Side-chain swaps in an antibody against a bacterial cupin

The target is an (S)-ureidoglycine aminohydrolase cupin domain-containing protein from Pseudomonadota: MTQIIVDHNPSEEKLKQLGVSSWSIWDCAPSKFPLNFDSATESAYVLEGEIHVTPQGGETVVIKAGDFVVFPKGLKSNWEVTKQLKKHYKHS

The starting binder is an antibody Fv: VH: QVQLVQSGAEVKKPGASVKVSCKASGYTFTQYDMHWVRQAPGQGLEWIGKIEPGDGETHFNQKFEDRATLTVDRSTSTVYMELSSLRSEDTAVYYCAKGSPSPGGYWGQGTTVTVSS VL: DIQMTQSPSSLSASVGDRVTITCRTSGNVYPFLAWYQQKPGKAPKLLIYNAKRLADAVPSRFSGSGSGTDYTLTISSLQPEDFATYYCQHSYDNLITFGGGTKVEIK

Backbone model:
């Protein structure tokens, strides 16, 4: 089973150790869409906005500005961007 | 303003390698992916791969995985694309492109690479 | 891999015509769909991103629509400067693929 992992209050040390400030940025306007992570795991740190991510067969996870999140490879999900999103991301 | 400036045209023989540079300015270089795309004469656009300039991590179109290398010099805000074992079908215009607001939000002027015997 | 089929491969139209270009995908890519314009001898230029968003400084006669597997670029009133080749592109799941292109000729 693939599980979304959310850290709602990541420490500055964790973010520095991961090098999040050097990760690429992605923006997304409010919208709804399915998103599957078939090729890679995505780690993300949300700079602005809010997303509601519902895994197939699972409960909706709310991810907001300041949250760190991992979307594991194999995850099948539905996304709702509720507020203009800006995030750092890295695929592995 | 975002600007991507590429190195000049190259003429190569089959079996050689070519290294094309792309110097970026006008944005935070390490925070956006840099993509490479080529276009053979009279043909469409073909994605080669991308580099994440912050940590140097790369992802490739499977077609190029064995022959393409992407590197970065952060001190000069420059990305390099090297293609080895050149063939005549590698004759194309090679573009670098910044990864936001879409993969290809801003493009370099292109570098013509000609492979002929 | 998600395949892209762009149609038509070419078309001719008059100034003032409404032009539509279609991009179909073998799987859902929404919203990771973009449209590019390329004039002869020049680099591509982004027109539409995230399926429907107009890029900066792009005239409002250009619009993108669609979701799921069917996407359309519309030019509401074709102008002489719109002579170009147009490409769709998806970036779904960290993979980038371009459509085959549509050449628009103006008489």
């Amino acid at each position: 089973m693939t599980q979304i992992i959310v850290d709602h209050n990541p420490s500055e040390e964790k973010l520095k150790q991961l090098g999040v400030s050097s990760w690429s940025i992605w923006d997304c306007a409010p919208s709804k869409f399915p998103l599957n992570f078939d090729s890679a795991t995505e780690s993300a740190y949300v700079l602005e906005g809010e997303i509601h991510v519902t895994p197939q067969g699972g409960e909706t996870v709310v991810i907001k500005a300041g949250d760190f999140v991992v979307f594991p490879k194999g995850l099948k999900s539905n996304w709702e961007v509720t507020k203009q999103l800006k995030k750092h991301y890295k695929h592995s | 303003q975002v600007q991507l400036v590429q190195s000049g045209a190259e003429v190569k023989k089959p079996g050689a390698s070519v290294k094309v540079s792309c110097k970026a300015s006008g944005y935070t270089f390490t925070q956006y992916d840099m993509h490479w795309v080529r276009q053979a004469p009279g043909q469409g656009l073909e994605w080669i791969g991308k580099i994440e300039p912050g940590d140097g991590e790369t992802h490739f179109n499977q077609k190029f995985e064995d022959r393409a290398t992407l590197t970065v010099d952060r001190s000069t805000s420059t990305v390099y694309m090297e293609l080895s074992s050149l063939r005549s079908e590698d004759t194309a215009v090679y573009y670098c492109a910044k990864g936001s607001p879409s993969p290809g939000g801003y493009w370099g002027q292109g570098t013509t690479v000609t492979v002929s015997s | 891999d998600i395949q892209m089929t762009q149609s038509p491969s070419s078309l001719s139209a008059s100034v003032g015509d409404r032009v539509t270009i279609t991009c179909r995908t073998s799987g859902n890519v929404y919203p990771f769909l973009a449209w590019y314009q390329q004039k002869p001898g020049k680099a591509p230029k982004l027109l539409i991103y995230n399926a429907k968003r107009l890029a900066d400084a792009v005239p409002s006669r250009f619009s993108g629509s669609g979701s799921g597997t069917d996407y359309t670029l519309t030019i509401s009133s074709l102008q002489p400067e719109d002579f170009a080749t147009y490409y769709c592109q998806h970036s779904y799941d960290n993979l980038i693929t371009f459509g085959g292109g549509t050449k628009v000729e103006i008489k």

Binder residues are marked HC (heavy chain) or LC (light chain), and unmarked residues are the target's. Numbering is sequential along each chain and follows no antibody scheme.

The site is mostly strands. The HC meets Ser24, Ile25, Tyr89 and Lys90, while the LC covers Trp26, Phe33 through Asn36, Asp38, Ser39 and His91. All structures and effects here are computed, not measured. Each round is compared with the baseline, the best design so far.

Round 1. LC Tyr92, in CDR-L3, rests against Leu35 and hydrogen-bonds to the Asn36 backbone. Does LC Y92L bind more tightly or more loosely?

Prediction: Far more loosely, so the baseline stays. No reliable pose emerges, leaving no contacts to explain the loss.

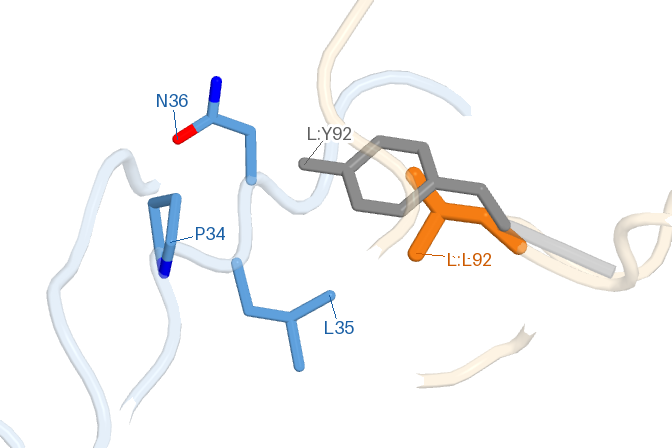
LC Y92L is overlaid on the earlier pose near Pro34, Leu35 and Asn36, with the old side chain gray, the new orange and target residues blue. Each close-up shows one of several predicted models, with close polar atoms joined by dashes; the description keeps to bonds found in a majority of the models.

Round 2. HC Asp33, in CDR-H1, hydrogen-bonds to Ser24 and Tyr89. Does the binder attach better after HC D33L?

Prediction: No, about as before, and the swap is dropped. Leucine only grazes both partners, but HC Ser100 picks them up, which may compensate.

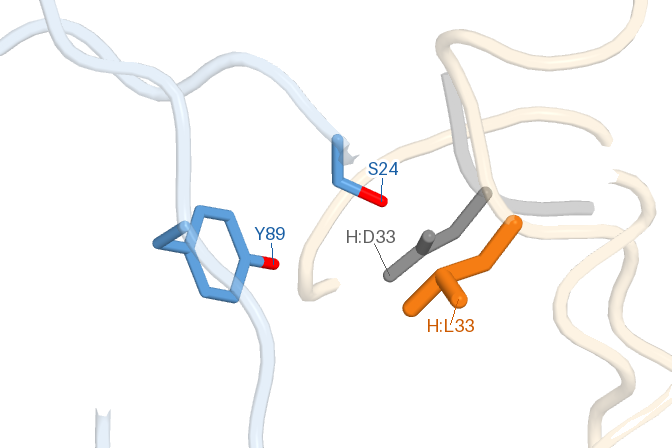
HC D33L is shown with Ser24 and Tyr89.

Round 3. HC Gln31, in CDR-H1, lies against Ile25, and their backbones share a hydrogen bond. What is the expected effect of HC Q31N?

Prediction: Enhanced binding, making this the baseline. Asparagine keeps those contacts and adds hydrogen bonds to the Ser21 and Trp23 backbones, probably because the shorter side chain positions its amide well. Elsewhere, HC Glu52 trades its Lys90 salt bridge for hydrogen bonds to His91.

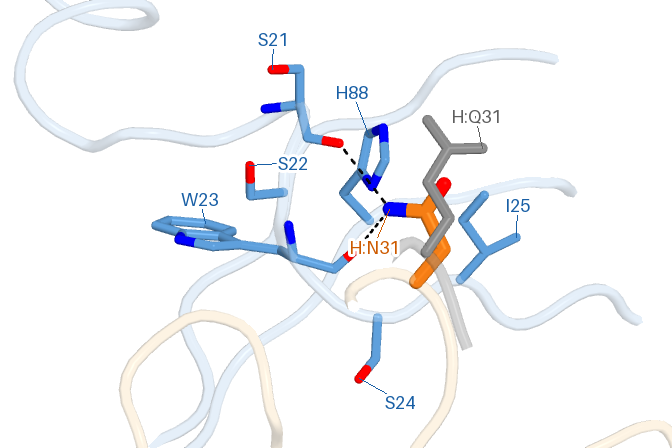
HC Q31N is shown with Ser21, Trp23 and Ile25.

Round 4. LC Phe32, in CDR-L1, nestles against Trp26, Phe33 and Leu35. How would LC F32M change engagement?

Prediction: It weakens engagement and is discarded. Methionine retains only Leu35, suggesting that a flat ring spans this aromatic patch better than a flexible chain.

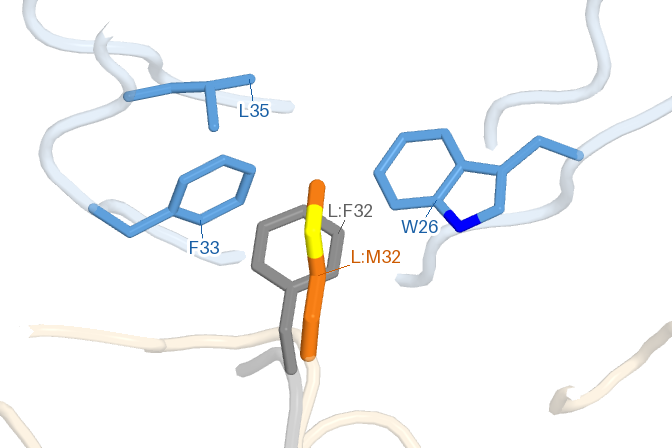
LC F32M is shown with Trp26, Phe33 and Leu35.

Round 5. HC Asn31 bonds to the Ser21, Trp23 and Ile25 backbones, while LC Tyr92 contacts Leu35 and Asn36. Do HC N31H and LC Y92D together tighten or loosen binding?

Prediction: They loosen it greatly, and neither is kept. Histidine loses the Trp23 bond and touches His88, aspartate finds no stable partner, and the binder shifts. A charge beside hydrophobic Leu35 may be costly, but the two effects cannot be separated.

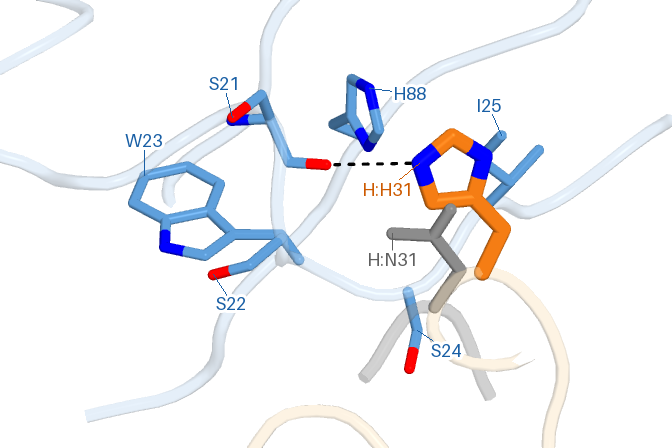
HC N31H is shown with Ser21, Trp23, Ile25 and His88.

Round 6. HC Glu52, in CDR-H2, touches Lys90 and hydrogen-bonds to His91, while LC Phe32 covers Trp26, Phe33 and Leu35. Does the binder attach better with HC E52F and LC F32M?

Prediction: No, far less well, and both are dropped. There is no trustworthy pose to inspect. The loss exceeds that from LC F32M alone, so phenylalanine probably adds harm, perhaps because it cannot replace glutamate's hydrogen bonds.

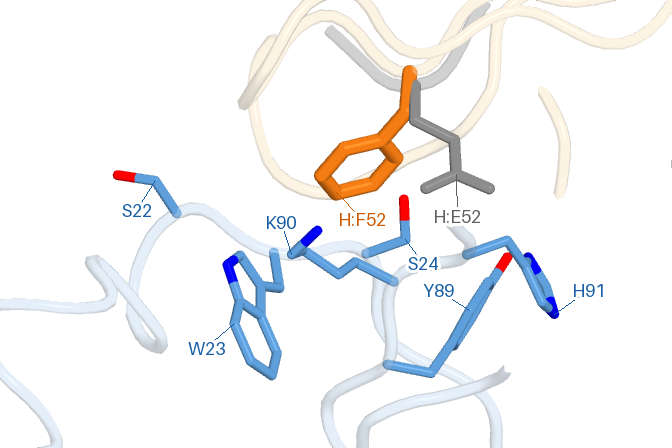
HC E52F is overlaid on the earlier pose near Tyr89, Lys90 and His91.

Round 7. LC Tyr92 still contacts Leu35 and the Asn36 backbone. What effect is expected from LC Y92H?

Prediction: Diminished binding, so tyrosine stays. Histidine loses both contacts and only brushes Asp38. Its smaller, more polar ring may be a poorer partner for Leu35.

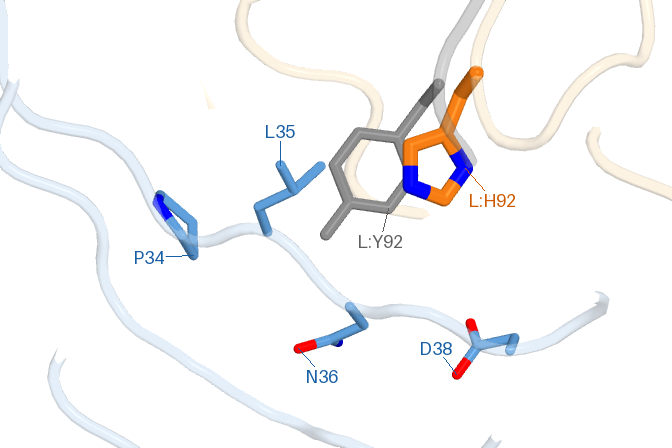
LC Y92H is shown with Leu35, Asn36 and Asp38.

Round 8. HC Glu57, in CDR-H2, began with a salt bridge to Lys90 but now leans on His91. How would HC E57Y change engagement?

Prediction: It strengthens engagement greatly and becomes the baseline. Tyrosine lies against both His91 and Ser92, so its broad ring probably covers the end of this strand more fully.

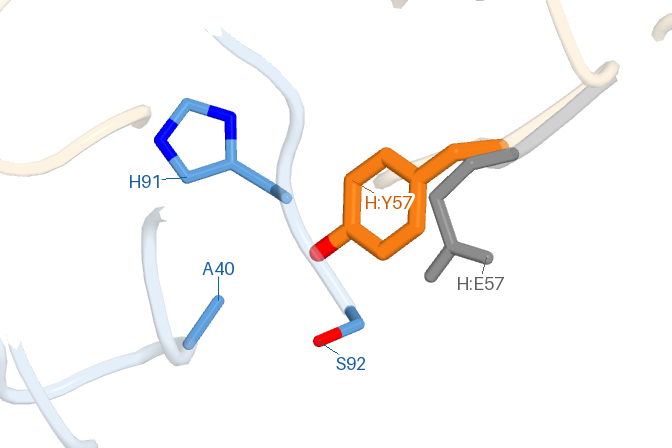
HC E57Y is shown with Ala40, His91 and Ser92.

Round 9. HC Tyr57 now covers His91 and Ser92. Does HC Y57L bind more tightly or more loosely?

Prediction: Much more loosely, so tyrosine is retained. Like glutamate, leucine reaches His91 but misses Ser92. Hydrophobicity alone seems insufficient without the ring's shape and reach.

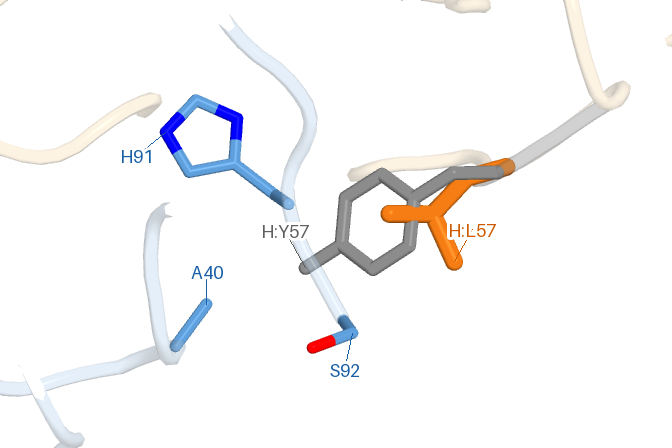
HC Y57L is shown with Ala40, His91 and Ser92.

Round 10. HC Gly54, in CDR-H2, hardly reaches Ser22. Does the binder attach better after HC G54H?

Prediction: No, about as before, and glycine stays. Histidine settles against Ser22, Trp23 and Lys90, but the LC loses contacts with Leu35, Asn36 and the Asp38 backbone. The gains and losses may cancel.

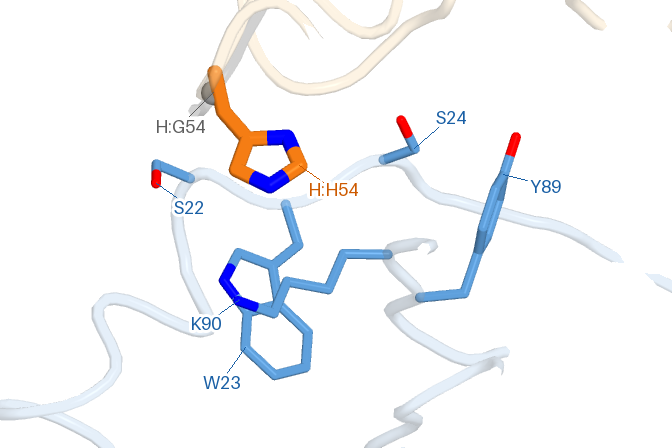
HC G54H is shown with Ser22, Trp23 and Lys90.

Round 11. In CDR-H1, the HC Thr30 side chain bonds to the Ser22 backbone, and that of HC Asn31 to the Ser21 and Trp23 backbones. What is the expected effect of HC T30N with HC N31I?

Prediction: Sharply diminished binding, so neither is kept. The new asparagine only skims Ser22. Isoleucine touches Ser22, Trp23 and Ile25 and keeps the backbone pairing with Ile25. The lost side-chain hydrogen bonds are a likely cause, though neither swap is tested alone.

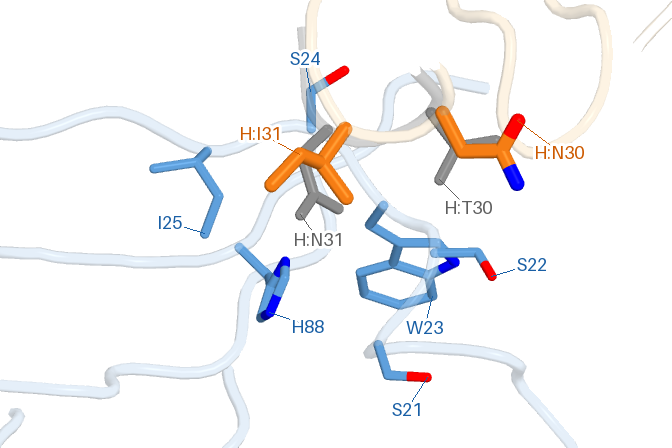
HC T30N and HC N31I are shown with Ser21, Ser22, Trp23 and Ile25.

Round 12. LC Tyr30, in CDR-L1, grazes Lys32, Phe33 and Pro34, while LC Asn94, in CDR-L3, grazes Ser39 and His91. How would LC Y30V with LC N94I change engagement?

Prediction: The pair strengthens it, and both join the baseline. Valine remains peripheral, isoleucine fits against Ser39 and His91, and LC Asp93 gains a hydrogen bond to Ser39. A snugger CDR-L3 is a plausible reason, but the credit belongs to the pair.

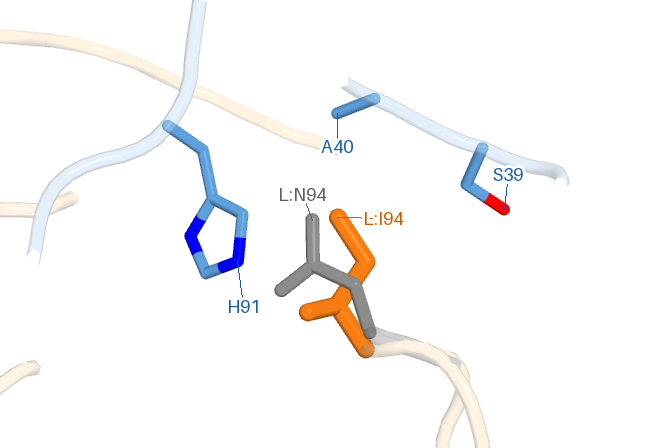
LC N94I is shown with Ser39, Ala40 and His91.

Round 13. LC Pro31, in CDR-L1, rests on Phe33. Does LC P31R tighten or loosen binding?

Prediction: Neither; it binds about as well, and proline stays. Arginine makes no lasting contact, suggesting that this position contributes little.

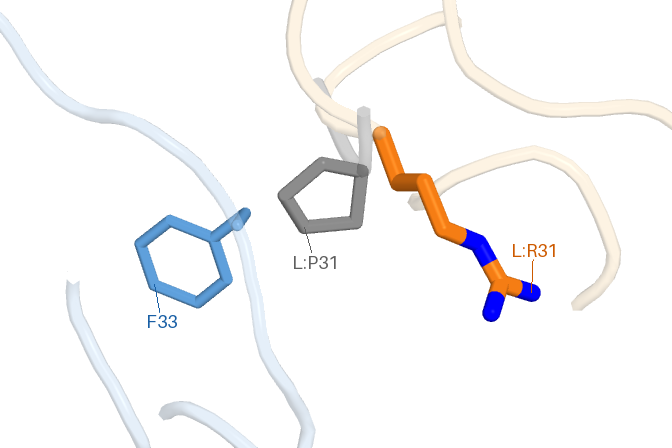
LC P31R is shown with Phe33.

Round 14. LC Pro31 touches Phe33, and LC Tyr92 contacts Leu35 and Asn36. Does the binder attach better with LC P31I and LC Y92L?

Prediction: No, about as before, so the baseline stands. Isoleucine keeps Phe33, and leucine keeps Leu35 without the Asn36 bond. LC Y92L alone is very costly in round 1, so the swaps adopted since, or LC P31I, may cushion it.

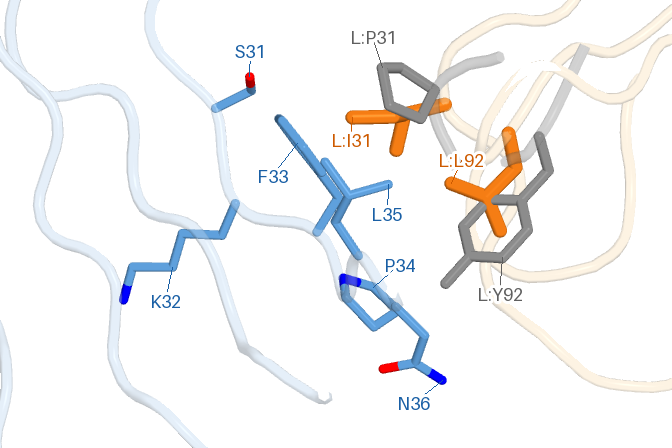
LC P31I and LC Y92L are shown with Phe33, Leu35 and Asn36.

Round 15. In CDR-H1, HC Tyr32 lightly touches Ser24 and Ile25, and HC Asp33 bonds to Ser24 and Tyr89. What effect is expected from HC Y32R with HC D33E?

Prediction: Essentially none, and neither is adopted. Arginine hydrogen-bonds to the Ile25 backbone, while glutamate holds Tyr89 but loses Ser24, possibly an even trade.

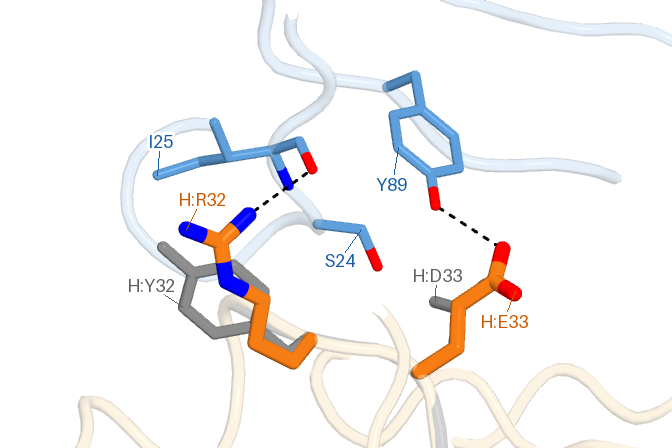
HC Y32R and HC D33E are shown with Ser24, Ile25 and Tyr89.

Round 16. LC Tyr92 lies against Leu35 and bonds to the Asn36 backbone. How would LC Y92F change engagement?

Prediction: It leaves engagement about unchanged, and tyrosine stays. Phenylalanine, lacking the hydroxyl, only brushes Asn36 and loses Leu35. This baseline apparently depends little on those contacts.

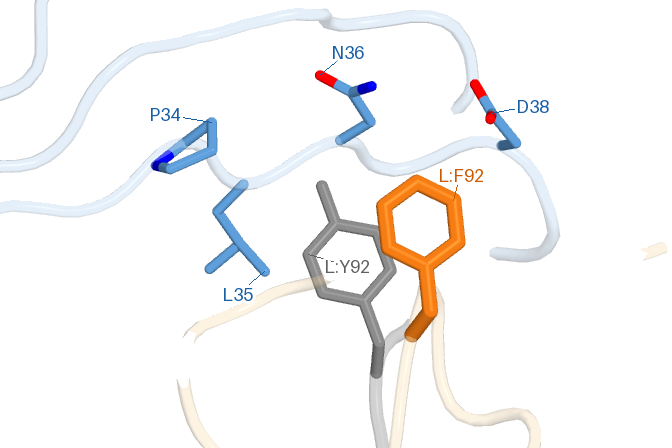
LC Y92F is shown with Leu35, Asn36 and Asp38.

The best design comes from round 12 and carries HC Q31N, HC E57Y, LC Y30V and LC N94I. Its interface is modelled with confidence, and it is predicted to bind far better than the start.

Its sequence is: VH: QVQLVQSGAEVKKPGASVKVSCKASGYTFTNYDMHWVRQAPGQGLEWIGKIEPGDGYTHFNQKFEDRATLTVDRSTSTVYMELSSLRSEDTAVYYCAKGSPSPGGYWGQGTTVTVSS VL: DIQMTQSPSSLSASVGDRVTITCRTSGNVVPFLAWYQQKPGKAPKLLIYNAKRLADAVPSRFSGSGSGTDYTLTISSLQPEDFATYYCQHSYDILITFGGGTKVEIK

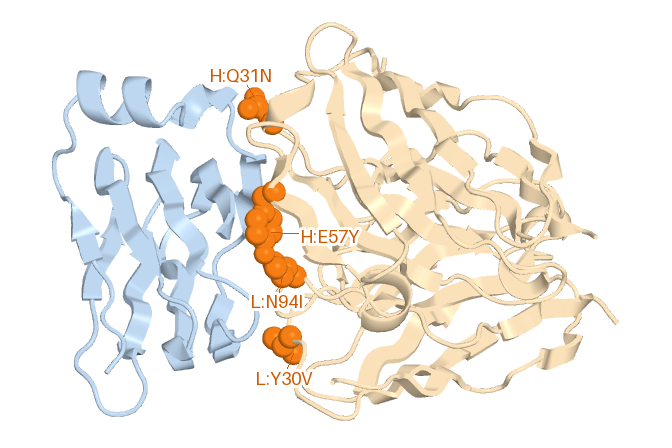
The final complex shows the target in pale blue and the binder in pale orange, with side chains that differ from the start as orange spheres.

For this target, the predictions favor a short amide at HC 31 to bond with the Ser21 and Trp23 backbones, tyrosine at HC 57 over His91 and Ser92, and an aromatic ring at LC 32 against Trp26, Phe33 and Leu35. They also favor valine at LC 30 together with isoleucine at LC 94. Polar support in the model comes from HC Thr30 at Ser22, HC Glu52 at His91, HC Asp55 at Lys90 and LC Asp93 at Ser39.

Tyrosine is the safest predicted choice at LC 92, since replacements hurt early designs even though the best one tolerates phenylalanine, or leucine alongside LC P31I. HC 32, HC 33, HC 54 and LC 31 accept the swaps tried without gain. The predictions argue against trading the rings at HC 57 or LC 32 for nonaromatic chains and, on the weaker evidence of paired swaps, against disturbing the hydrogen bonds from HC 30, HC 31 and HC 52.